# Designing a minibinder for an Amycolatopsis winged helix protein

The target is a winged helix DNA-binding protein from an unclassified Amycolatopsis.

Target sequence: MTADRTELNIDVAIFLRRAQLRKQLACEAALATIDLTLPQWGILHAASTQPDSSTHGLALLTGQSDQSAGAVVAGLEKRGLLDRFSAGGRAILHRLTEEGGRLVGQADRTVDEVMQQELGHFSDNDLKTLRRLLRRVVAP

Starting binder: MSSSYEERLEAMVRPAARYLRRLKASGEASPEELEQRIDRFLRYARRQGFPDVEEAREILEAVIRER

The two are predicted to dock like this:
Amino acid sequence: MTADRTELNIDVAIFLRRAQLRKQLACEAALATIDLTLPQWGILHAASTQPDSSTHGLALLTGQSDQSAGAVVAGLEKRGLLDRFSAGGRAILHRLTEEGGRLVGQADRTVDEVMQQELGHFSDNDLKTLRRLLRRVVAP
Amino acid sequence: MSSSYEERLEAMVRPAARYLRRLKASGEASPEELEQRIDRFLRYARRQGFPDVEEAREILEAVIRER
């Protein structure tokens, strides 16, 4: 059991890294055709699904550090894709501009098309199983 | 450096070509939009240090010419 389990654990670690890299390269290439990076898309998508989030909230939703999310948010605000505002307290919140909303819609479709190409050979049931297992990996 | 170039070709340009081919086949993008997409991708590739952007352009433009 211990030797077989060790081999399995190592295989899973390797495949998780390779799958992430493959997904990253495909999504980065497609998003580059619409002038977005993968971290920028992540923040825009999070802002679309959770309006009026703090930078920390966006970091949690995207799995980025606070420092990384802060840098991405600042850049998106300079591009006119996010607005910042104060909710009357010390919290600074972010929301999509009209142009940000348009671009995230385009970017979401771009990512969906890439994922269909990369994972289209899986059945719906296999994808549901993969999603369930991955959720347990990231939030045991 | 030929090895580095070929690695970047496979990692960056081929995924972009595959995406653009699918986008063209869908009919949702005009030829003009496909050209704009190629230009944006090539600016990205240049910032990432891709050594032969002219070859990358030829590869991606061939996608537009396919039937």

All structures and binding outcomes here are computed predictions, not laboratory measurements.

1. The first mutant carries R40N, in the binder's second helix, and its predicted affinity is higher. The arginine rests against target T33 and I34. The shorter asparagine still touches T33 and adds a hydrogen bond to its backbone, which may account for the gain. R40N is carried forward.

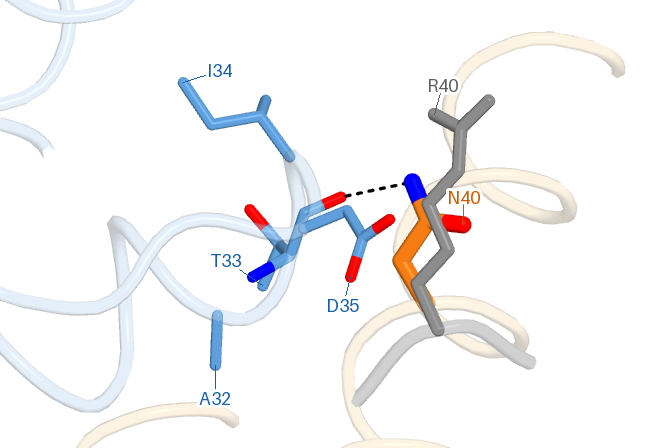
R40N beside target T33 and I34, with the old side chain in gray, the new one in orange and target residues in blue. Here and below, any dashes link polar atoms that lie close in one sampled model; a bond that most other predictions lack is treated as absent in the text.

2. R37Q, one turn earlier in the same helix, makes predicted affinity far lower. Binder R37 hydrogen-bonds to target T33 and lies against T33 and I34, whereas the mutant cannot be placed reliably on the target. Glutamine can also form hydrogen bonds, so arginine's reach or charge may be what is missing.

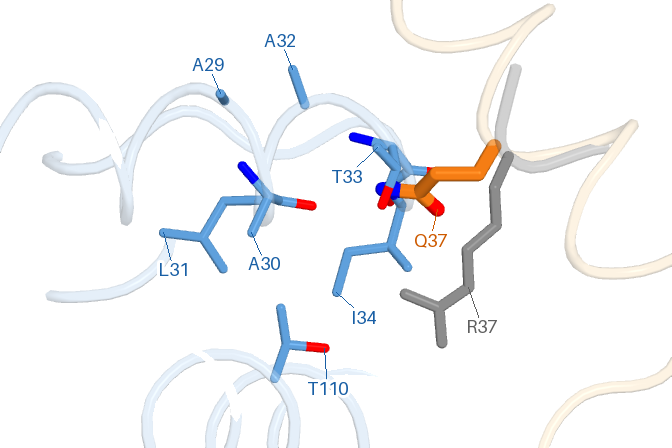
R37Q overlaid on the earlier design's pose, near target T33 and I34.

3. Y19F and L23N, both in the first helix, together give far lower predicted affinity. Binder Y19 contacts target A30, T110 and V114 and hydrogen-bonds to E113. Phenylalanine, lacking the hydroxyl, loses that bond and settles against target A30, T33 and T110. Binder R37 also loses its hydrogen bond to target T33. Position 23 has no stable contact before or after, so Y19F is the likelier cause, though the pair cannot prove it.

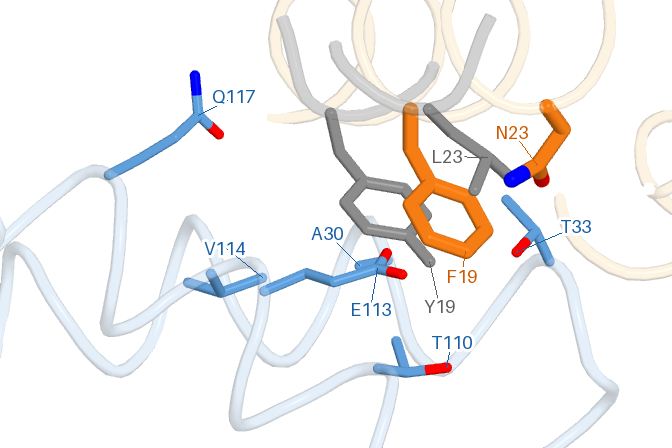
Y19F and L23N with target A30, T33, T110, E113 and V114.

4. With E33R and F41T in the second helix, predicted affinity is again far lower. Binder E33 has no lasting contact, while the F41 ring covers target A32 and T33. No dependable binding arrangement emerges for the mutant. Threonine is smaller and less suited to helices, which could explain the loss, but the charge reversal may contribute too.

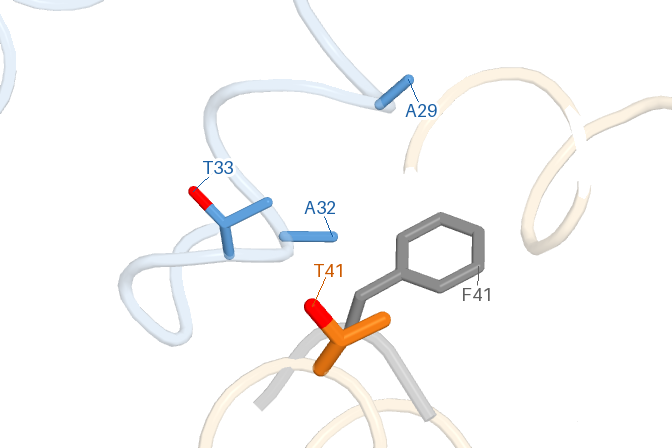
F41T near target A29, A32 and T33.

5. Y19H on its own lowers predicted affinity sharply. The tyrosine links target A30, T110 and V114 with a hydrogen bond to E113, and with histidine the binder's placement becomes uncertain. The smaller, more polar ring probably cannot both cover that patch and reach the glutamate.

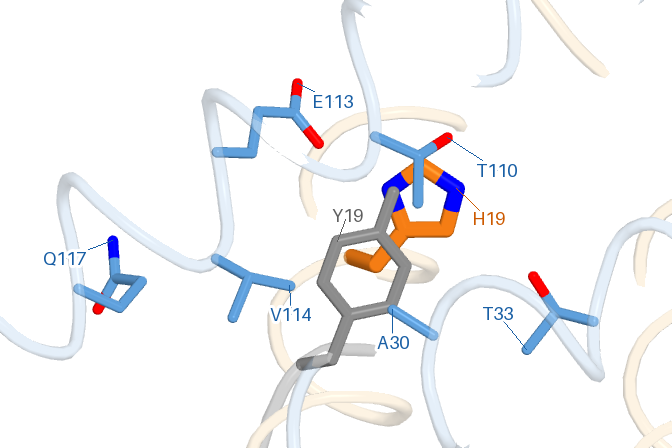
Y19H among target A30, T110, E113 and V114.

6. The next replacement is L20Y, in the first helix, and predicted affinity comes out far lower. The leucine only grazes target T33, and the mutant has no trustworthy modelled complex. So light a contact explains little, though a bulky ring might disturb how the binder's helices fit together.

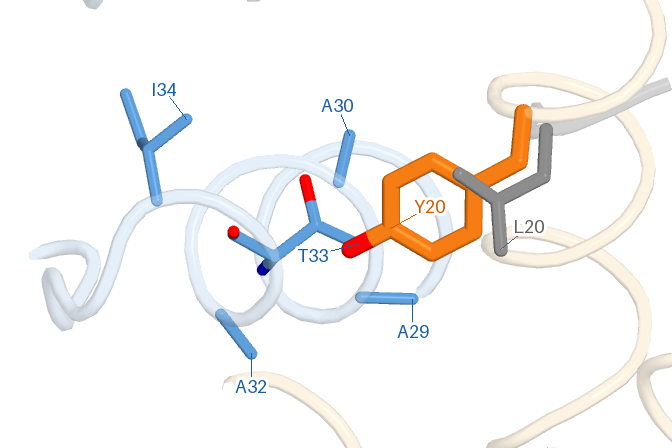
L20Y overlaid on the earlier design's pose, near target A30 and T33.

7. R37L leaves predicted affinity far lower than in the best design so far. Leucine's side chain cannot reproduce the arginine's hydrogen bond to target T33, and the mutant finds no convincing position. Alongside R37Q, this suggests that neither a nonpolar nor a neutral polar group is enough to stand in for arginine.

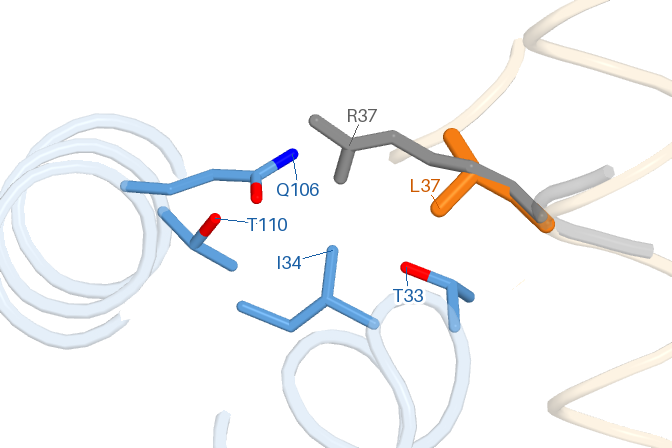
R37L on the earlier design's pose, with target T33, I34, Q106 and T110.

8. Combining Y19H with N40I also yields far lower predicted affinity. The pair replaces the side chains that hydrogen-bond to target E113 and the T33 backbone, and the resulting complex is too uncertain to interpret. Y19H already does great damage alone, so the effect of N40I is unknown.

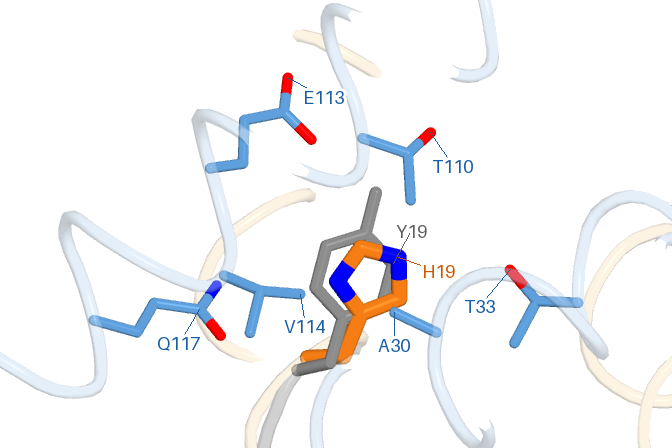
Y19H on the earlier design's pose, with target A30, E113 and V114.

9. For L20H plus L23Y, predicted affinity is much lower. Binder L20 brushes target T33, L23 has no consistent partner, and the mutant cannot be positioned with any certainty. The contacts leave this unexplained, although both mutants at position 20 fit the idea that leucine supports the binder's fold. The best design so far still carries only R40N.

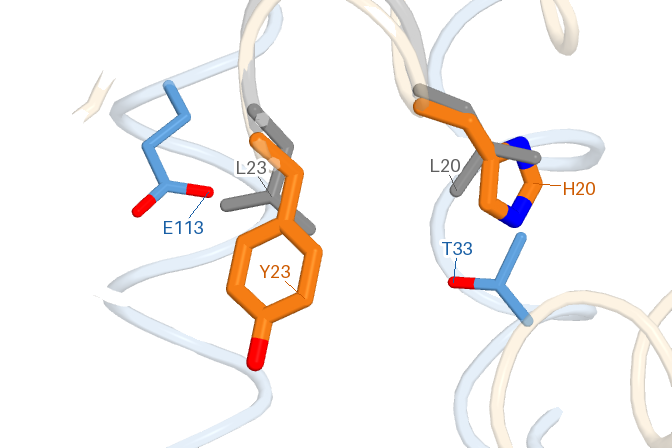
L20H and L23Y on the earlier design's pose, beside target T33 and E113.

10. P15A and L23K, both in the first helix, give higher predicted affinity. The proline skims target L25, A26 and A29, while alanine sits against L25. Where L23 has no regular contact, lysine forms a salt bridge with target E113. Binder M12 also gains contacts with target E28 and A29, and binder N40 with target I34. A more regular helix without proline and the new charge pair could each help, but their shares cannot be separated. Both replacements are kept.

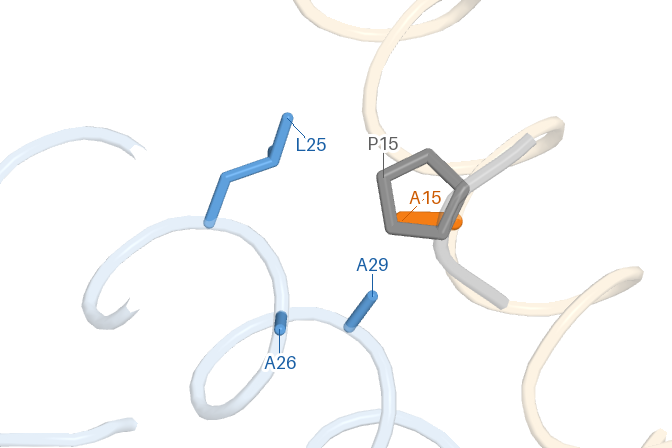
P15A next to target L25, A26 and A29.

11. A mutant with A16E in the first helix and E28K in the binder's loop has far lower predicted affinity. Binder A16 lightly touches target A29 and T33, and binder E28 lies near the similarly negative target E113. Lysine should ease that repulsion, yet no reliable complex results. One possibility is that a charged glutamate fits poorly in the alanine's small space, though neither replacement is tested alone.

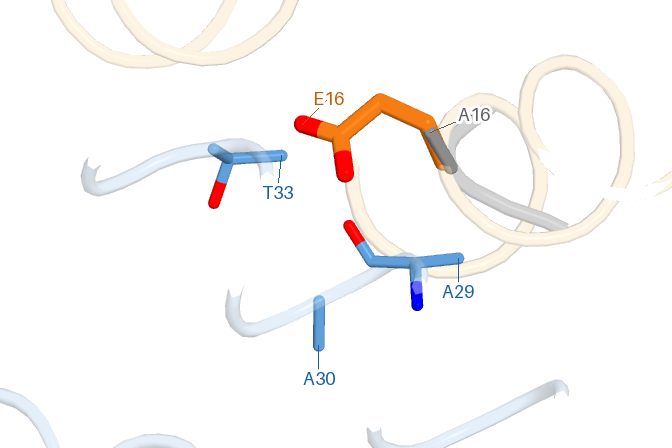
A16E overlaid on the earlier design's pose, near target A29, A30 and T33.

12. Y44W, in the second helix, leaves predicted affinity about the same. The tyrosine lies across target A32, D35, L36 and T37. Tryptophan keeps A32 and D35, gives up the others and adds a backbone hydrogen bond with D35. Gains and losses appear to cancel, and the best design so far retains Y44.

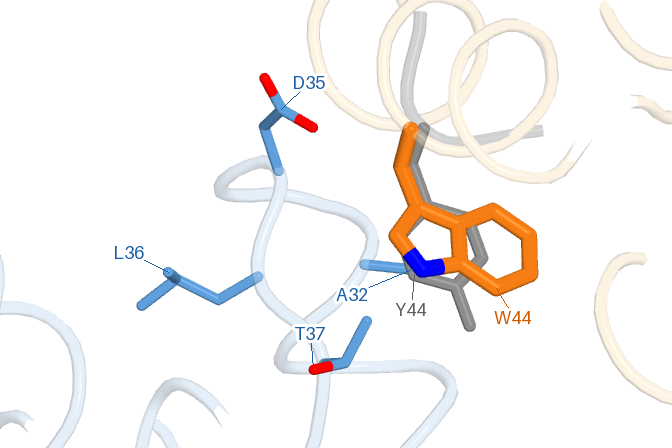
Y44W with target A32, D35, L36 and T37.

13. When R37N and Q48A enter the second helix together, predicted affinity is lower. Asparagine still touches target T33 and hydrogen-bonds to its backbone, while alanine loses the glutamine's faint contact with target T37. Elsewhere, the salt bridge from binder K23 to target E113 disappears, as do contacts from binder A15 to target L25 and binder R43 to target D35. The binder may have shifted, through either replacement.

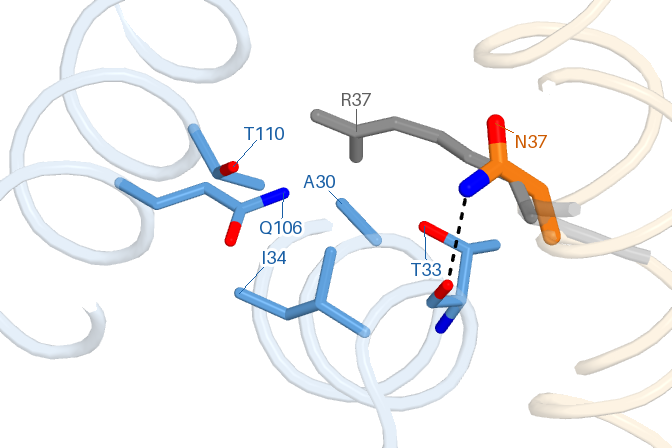
R37N near target A30, T33 and I34.

14. M12Y, in the first helix, lowers predicted affinity. Methionine fits against target L25, E28 and A29, and tyrosine keeps L25 and A29 while hydrogen-bonding to E28. Some contacts appear elsewhere, but binder A15 loses target L25, and binder R43 and Y44 lose target D35. The rigid ring may seat the binder less well than flexible methionine, despite the added bond.

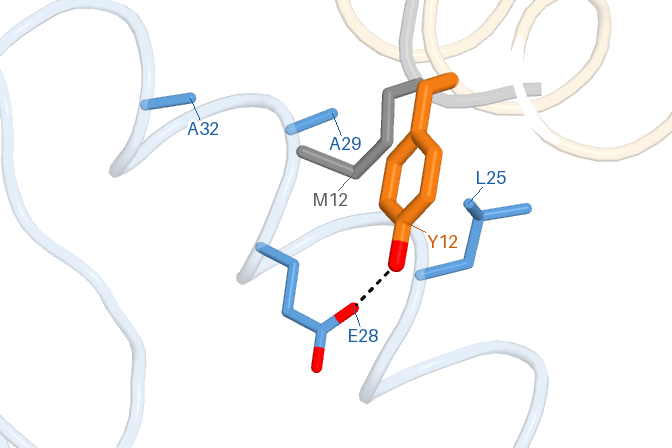
M12Y beside target L25, E28 and A29.

15. With R47F, in the second helix, predicted affinity is far lower. The arginine touches target D35 and forms a salt bridge with it, whereas phenylalanine finds no stable partner. Binder A11 and A15 also lose target L25, and binder N40 loses target I34. The salt bridge seems to be worth more than any relief from repulsion by nearby target R79.

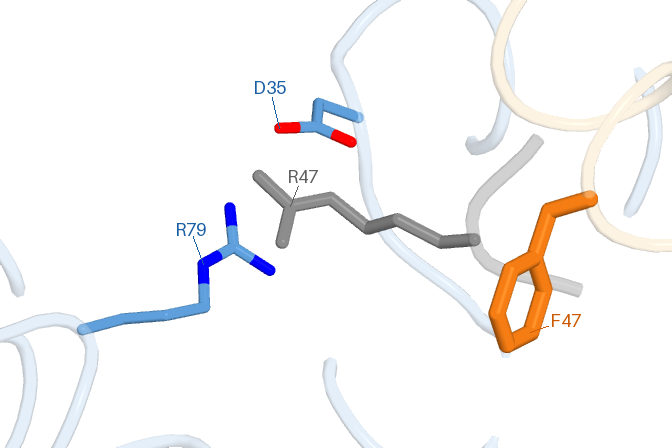
R47F with target D35 and R79.

16. Y19G makes predicted affinity far lower. Without the ring, the contacts with target A30 and V114 and the hydrogen bond to E113 vanish, leaving a glancing touch on Q117. New contacts elsewhere, including a hydrogen bond from binder Y44 to target E28, apparently do not compensate. Glycine may also loosen the first helix.

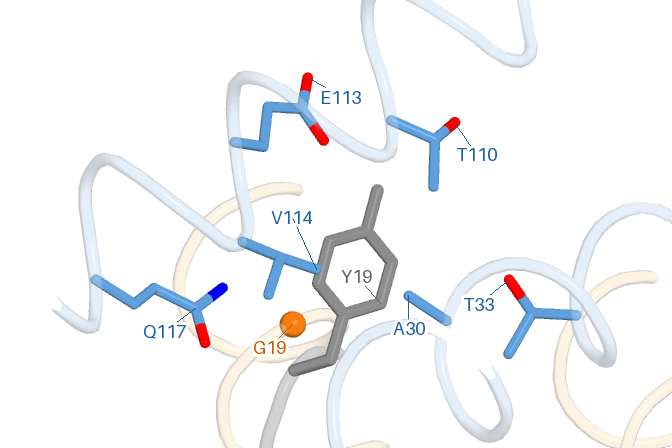
Y19G among target A30, E113, V114 and Q117.

The best design overall is mutant 10, which carries P15A, L23K and R40N. Its predicted affinity is far higher than the starting binder's, and its interface is modelled with confidence.

Final binder: MSSSYEERLEAMVRAAARYLRRKKASGEASPEELEQRIDNFLRYARRQGFPDVEEAREILEAVIRER

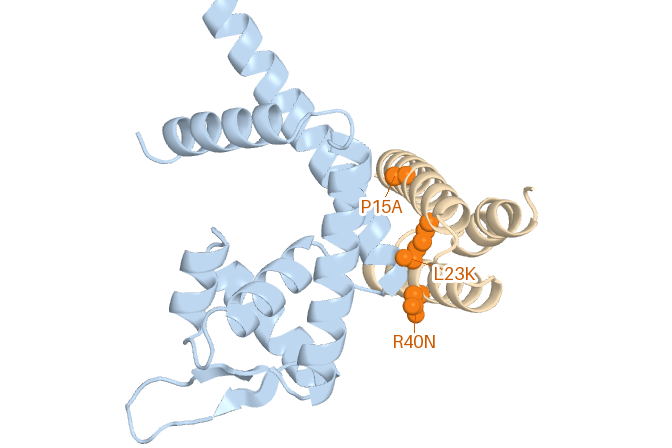
The final complex, with the target in pale blue, the binder in pale orange and the side chains from P15A, L23K and R40N as orange spheres.

The predictions favor a binder whose second helix surrounds target T33 with hydrogen bonds and close contacts, using arginine at binder position 37, asparagine at 40 and phenylalanine at 41. Toward the target loop around D35, they favor a large aromatic at binder position 44, either tyrosine or tryptophan, and a salt-bridging arginine at 47.

On the binder's first helix, they favor tyrosine at 19, covering target A30 and V114 while bonding to E113, with flexible methionine at 12 and leucine at 20. Alanine at 15, facing target L25, and lysine at 23, facing target E113, are favored as a pair. The predictions argue against shrinking binder Y19, trading R37 or R47 for neutral side chains, or putting rings at 12 or 20, even when a replacement brings a new hydrogen bond.